The target is Ribonuclease M5, a bacterial enzyme that matures 5S ribosomal RNA.

Target sequence: MREKIQEVIVVEGRDDTTRLQEVYDVDTIETNGSAVSKQTIERIKRAQETRGVIILTDPDYPGDRIRAIVEEQVKGCKHAYLPRAEAKDKRGKIGVEHASPATIRRVLEALYEQRVETDMPLVTRQMVLEADLIGGPDAARRRKRLGVLLRIGEPNAKQFVKRVEALRVTIEEWERALAQLEEENH

Starting 66-residue minibinder: SFDPPFLADVYDQLTDGDDDASDEEKVEYIRTASAGELLEEFAQLSPEDQEFLIMIIPHYLRRVAQ

Folding the sequences together gives this model.
């Protein structure tokens, strides 16, 4: 069983997520480019409020740009910095996905904090299913709107479930957002 | 056969939902994949994701039967 990290880690893309998950039990937010969308910023803000955020981008100019954008808009994030020499593949391509497990552990262990548990009741996968958010003819539209209300973005059916879990959406928040969604459909 | 919106959501649950496939492409994949291909995708899912996908089917069938 891999060691669990409490904080959500902001990375540039899927390959970075895959690499980190080889080393840790960790959740990520992927920016997918230097133009960090408003929805992505809202997701990062939500994560910072609940679990804390670590920013870990490629040690290059585009990665530094993403870090600056996020730091400007989301206060209090922790910063993990990979040395360029430890983030290169054999062809000289730079990326978090090229860092060794030892490097990833060293960089993140310097930031590690003791976990804080909460007893607030959280949304379950069964509750997502019972809210008609998966598989119905209107499910995609409802997921998109509910995602905006919950500040988890506009995910597809799989990512919706993952984000509700990763961002620790409470039953109280869920019921409030669902009530608003149903009121808007009247 | 199953409705297109259902098949698109099944695609997302089955494949980690990480590509930019259109709803039409997702439906086509599910309808044309062999049983072996679908089982390979399912086997790669975590136990939690496998369990959730299994729960989706009877939920859908109850809705259609109404």
């Amino acid at each position: 069983m891999r060691e669990k990290i409490q904080e959500v880690i902001v990375v540039e893309g899927r390959d970075d997520t895959t690499r980190l998950q080889e080393v840790y039990d960790v959740d990520t937010i992927e920016t997918n480019g230097s133009a960090v969308s408003k929805q992505t910023i809202e997701r990062i803000k939500r994560a910072q409020e609940t679990r804390g955020v670590i920013i870990l981008t490629d040690p290059d100019y585009p990665g530094d740009r993403i870090r600056a954008i996020v730091e400007e808009q989301v206060k209090g994030c922790k910063h993990a910095y990979l040395p360029r020499a430890e983030a290169k593949d054999k062809r000289g391509k730079i990326g978090v996905e090229h860092a060794s497990p030892a490097t990833i552990r060293r960089v993140l262990e310097a930031l590690y904090e003791q976990r804080v548990e909460t007893d607030m009741p959280l949304v379950t996968r069964q509750m997502v299913l019972e809210a008609d958010l998966i598989g119905g003819p209107d499910a995609a539209r409802r997921r998109k709107r509910l995602g905006v209300l919950l500040r988890i973005g506009e995910p597809n059916a799989k990512q919706f479930v993952k984000r509700v879990e990763a961002l620790r959406v409470t039953i109280e928040e869920w019921e409030r957002a669902l009530a608003q969604l149903e009121e808007e459909n009247h | 056969s199953f409705d297109p919106p259902f098949l698109a959501d099944v695609y997302d649950q089955l494949t980690d939902g990480d590509d930019d496939a259109s709803d039409e492409e997702k439906v086509e994949y599910i309808r044309t994949a062999s049983a072996g291909e679908l089982l390979e995708e399912f086997a790669q899912l975590s136990p939690e994701d496998q369990e959730f996908l299994i729960m989706i089917i009877p939920h859908y069938l109850r809705r259609v039967a109404q």

The target site combined a loop (D132 to P137), hydrophobic side chains (L129, I134, V161) and basic ones (R125, R143, K158). The binder met it with helix 1, the following loop and helix 4. Nothing was tested at the bench; all structures and binding outcomes are computed predictions.

Substitutions were made in the binder, and the contact partners named are the target's. Each design was compared with the parent sequence, the best so far, which was kept unless stated otherwise.

## Design 1

D12→N removed a helix 1 charge beside target N156 and A157, while M55→I changed a helix 4 residue resting on Q126 and L129. Predicted affinity was far lower. No reliable binding mode emerged, so contacts could not explain the loss.

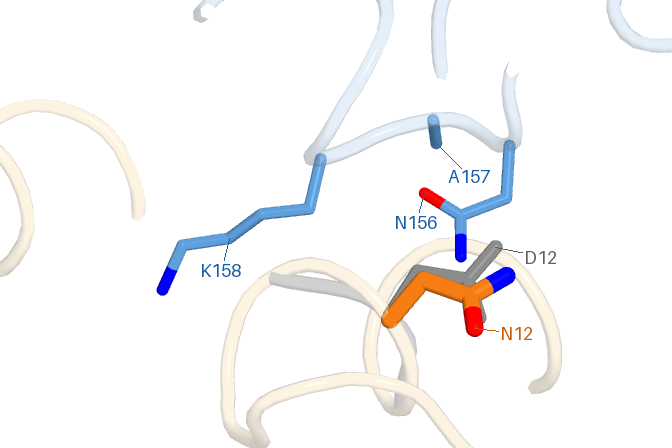
D12→N overlaid on the parent pose near target N156, A157 and K158, with the old side chain gray, the new orange and target residues blue. Only one of the repeated predictions is pictured each time, with dashes for its possible hydrogen bonds; a bond that most other predictions lack is treated as absent in the text.

## Design 2

Q13→E, E37→Q and H59→R came together. Q13, in helix 1, had hydrogen-bonded to target A157 and K158, and H59, in helix 4, to L129 and D132; helix 3's E37 had no lasting contact. The design was predicted to bind far worse and could not be placed reliably, leaving the cause open.

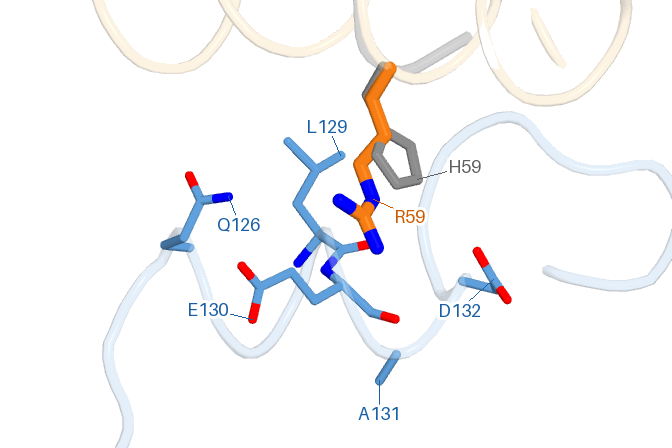
H59→R overlaid on the parent pose near target L129 and D132.

## Design 3

D9→M replaced a helix 1 acid that paired with target R143 and hydrogen-bonded to the G135 backbone. Alongside came Q13→R, next to K158, and I56→V, which shortened a helix 4 contact with I134. This was expected to be a much weaker binder. Its placement was uncertain, though a lost salt bridge and added charge repulsion may have contributed.

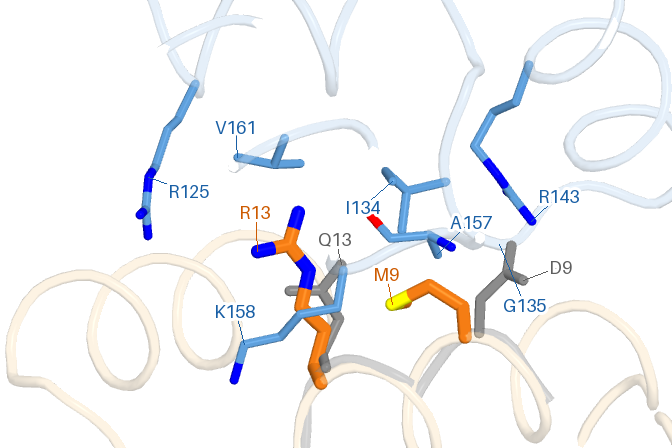
D9→M and Q13→R overlaid on the parent pose near target G135, R143 and K158.

## Design 4

F6→L and D9→F changed helix 1 residues lying against target G135. Predicted affinity fell sharply, with no dependable pose. Like methionine, phenylalanine cannot reproduce D9's polar bonds, a plausible but unisolated cause.

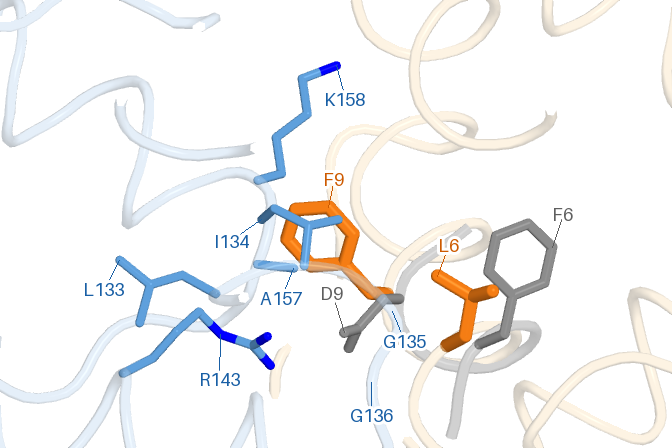
D9→F and F6→L overlaid on the parent pose near target G135 and R143.

## Design 5

P5→R altered helix 1's contact with target P137, and R63→F removed helix 4's salt bridge to D132. Predicted affinity was essentially unchanged. R5 touched P137 and A140 but approached the like-charged R143; F63 met P137, and binder F52 reached L129. Added packing may have offset poorer electrostatics.

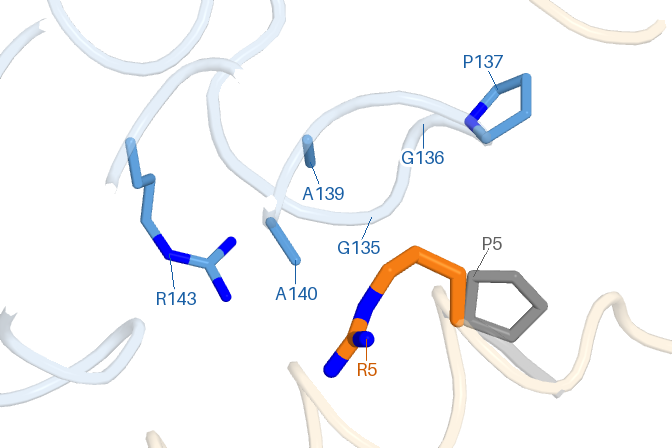
P5→R near target P137, A140 and R143.

## Design 6

D12→H replaced the acid bonded to target A157's backbone, and R63→K changed the partner of D132. The design was predicted to bind worse. K63 kept the salt bridge, whereas H12 left A157 and hydrogen-bonded to N156, which lost its bond to binder G17. That rearrangement made position 12 the likelier cause.

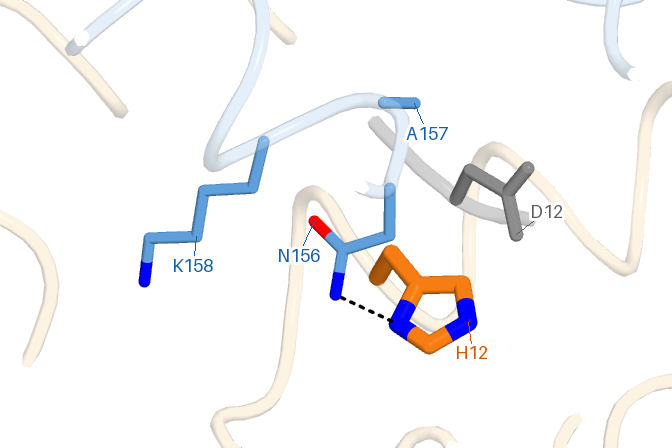
D12→H near target N156, A157 and K158.

## Design 7

Q13→D and D16→N changed neighbours of target K158: Q13 lay against it, and the loop residue D16 formed a salt bridge with it. A far weaker binder was expected. Without a trustworthy pose, neither substitution could be blamed alone.

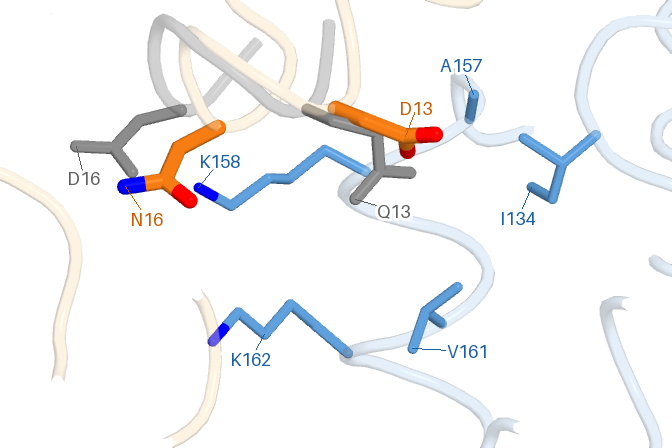
Q13→D and D16→N overlaid on the parent pose near target A157 and K158.

## Design 8

In helix 4, E48→W changed a residue whose backbone bonded to target R125, and H59→N one that engaged L129 and D132. Predicted affinity was lower. W48 leaned on R125 and binder F52 gained L129, but N59 lacked the D132 bond and binder D49 lost its R125 salt bridge. The polar losses perhaps outweighed the packing.

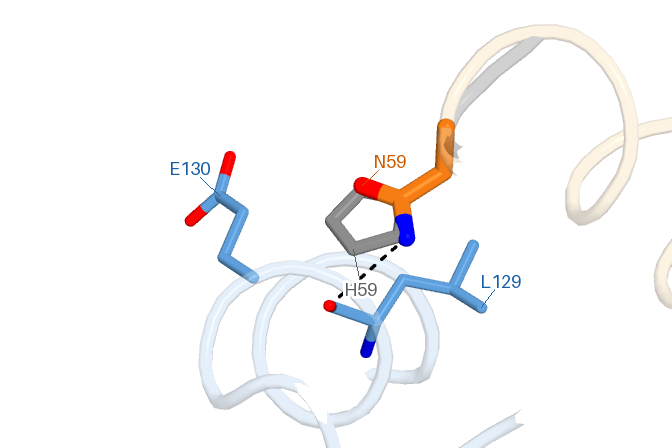
H59→N near target L129 and E130, with the parent overlaid on the new pose.

## Design 9

P5→V and Q13→Y, beside target P137 and K158 respectively, accompanied F52→H, where helix 4 covered R125 and V161. The combination was predicted to bind much worse. No credible complex was modelled to show why.

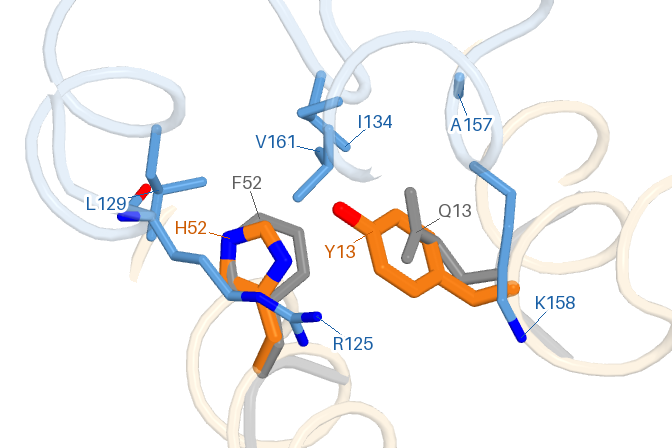
Q13→Y and F52→H overlaid on the parent pose near target R125, K158 and V161.

## Design 10

D12→S and Q13→E replaced side chains hydrogen-bonded to the target A157 backbone. Predicted affinity dropped steeply, and the pose was unresolved. Every design with an acid at position 13 had fared badly, though always with other substitutions present.

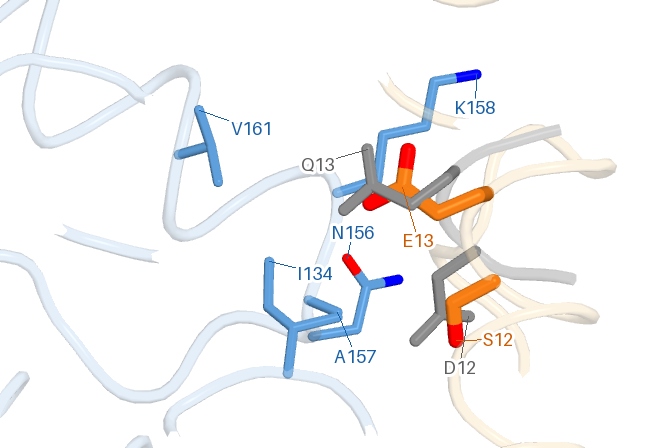
Q13→E and D12→S near target N156, A157 and K158.

## Design 11

Q13→M exchanged the amide beside target A157 and K158 for a nonpolar chain, and D18→L changed a loop residue with no stable contact. This design was expected to be a stronger binder and became the parent sequence. M13 nestled against A157 and K158, L18 reached D64 and binder F52 gained L129, although binder D12 let go of A157. Flexible, uncharged methionine may have suited that surface better than charged or aromatic replacements, and removing D18 may have eased repulsion from target D64.

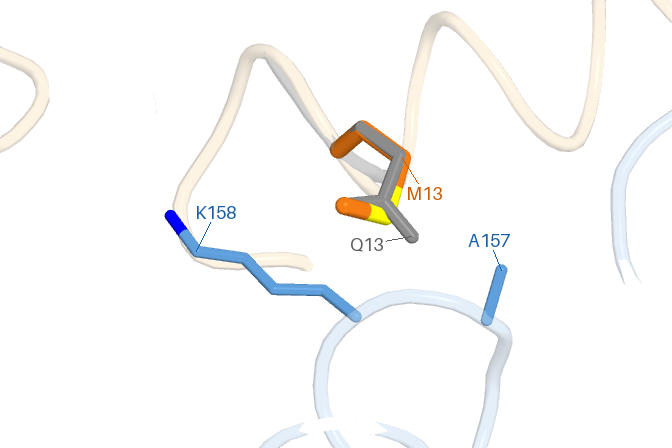
Q13→M near target A157 and K158, with the previous parent overlaid on the new pose.

## Design 12

D16→G, E48→K and P58→E followed. D16 now only grazed target R65, K158 and Q159, E48 held R125 through its backbone, and helix 4's P58 had no persistent partner. Predicted affinity was higher, and all three entered the parent sequence. G16's backbone bonded to N156, and K48 formed a salt bridge with E165 despite lying against the positive R125. Binder D49 regained its salt bridge to K158, while binder T15 lost a backbone bond there. The new charge pairs and a more pliable loop could both have helped.

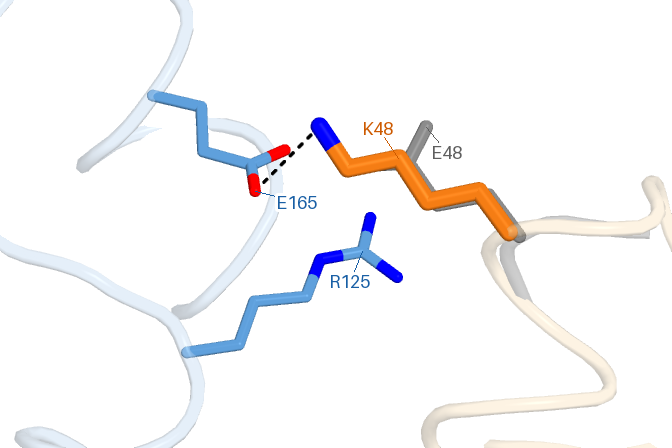
E48→K near target R125 and E165.

## Design 13

P5→Q changed the contact with target P137, and E41→L a helix 3 residue without a steady partner. The design was predicted to bind about as well as the parent sequence. Q5 spread over G136, P137 and A140, and binder D9 touched I134, apparently to little benefit.

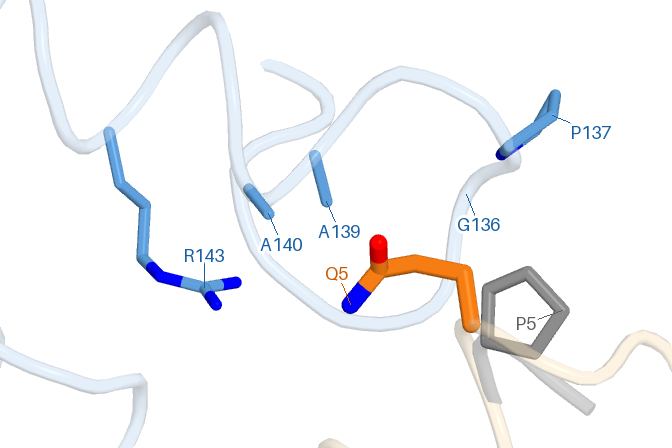
P5→Q near target G136, P137 and A140.

## Design 14

F6→L replaced the ring beside target G135, and D20→E lengthened a loop residue resting on Y61. Predicted affinity held roughly level. Both contacts survived, and L6 added a backbone bond to G135. Nearby packing shifted, and binder D49 lost K158. This tolerance suggested that D9→F had driven the loss in design 4.

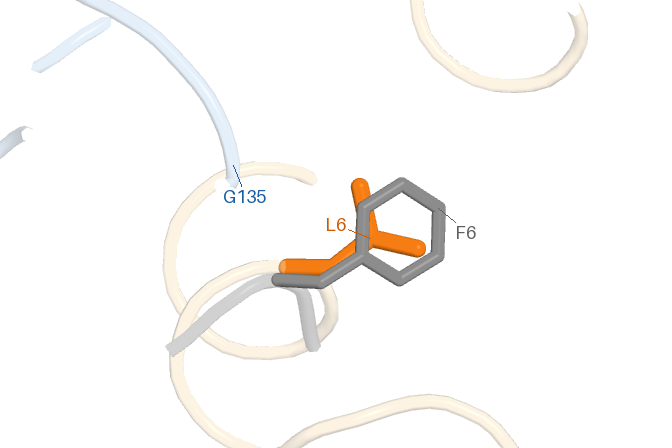
F6→L beside target G135.

## Design 15

F6→Y added a hydroxyl to the residue beside target G135, and F52→H replaced the ring covering R125, I134 and V161. The result was expected to be a much weaker binder. Y6 kept G135, but H52 lost I134. Smaller, polar histidine probably suited this hydrophobic patch poorly, consistent with design 9, although neither design isolated it.

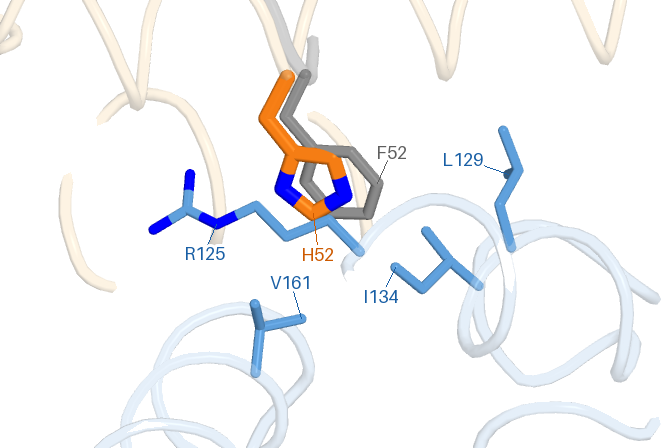
F52→H near target R125, I134 and V161.

## What the predictions favored

Design 12 was best overall, carrying Q13→M, D16→G, D18→L, E48→K and P58→E. It was predicted to bind far better than the start, with a confidently modelled interface.

Final sequence: SFDPPFLADVYDMLTGGLDDASDEEKVEYIRTASAGELLEEFAQLSPKDQEFLIMIIEHYLRRVAQ

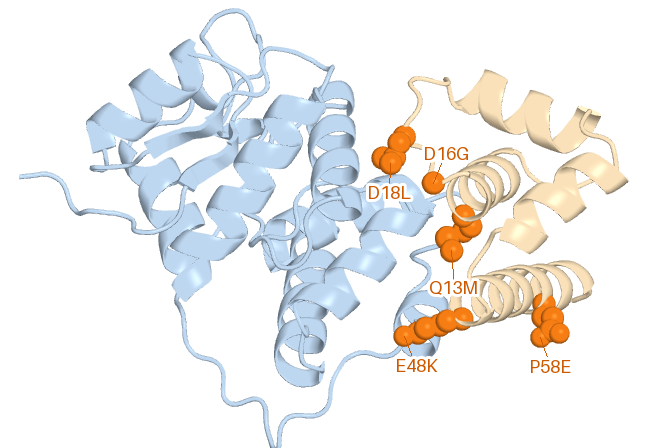
The final complex, with the target pale blue, the binder pale orange and side chains changed from the start as orange spheres.

In helix 1, the predictions favored an acid at binder position 9 for target R143 and G135, aspartate at 12 beside N156, and a flexible nonpolar chain at 13 against A157 and K158. In the best binder's loop, G16 and G17 offered backbone bonds to target N156, while residues 18 to 20 engaged Y61.

In helix 4, they favored hydrophobic F52 and I56 over target I134, histidine at 59 against L129, and complementary charges: K48 for E165, and D49 for R125 and K158. Binder positions 5 and 63 appeared more forgiving, as did leucine at 6. Because substitutions always came in groups, the cautions remain inferences: avoid hydrophobic residues at 9, replacing D12, charged or aromatic residues at 13, and histidine at 52.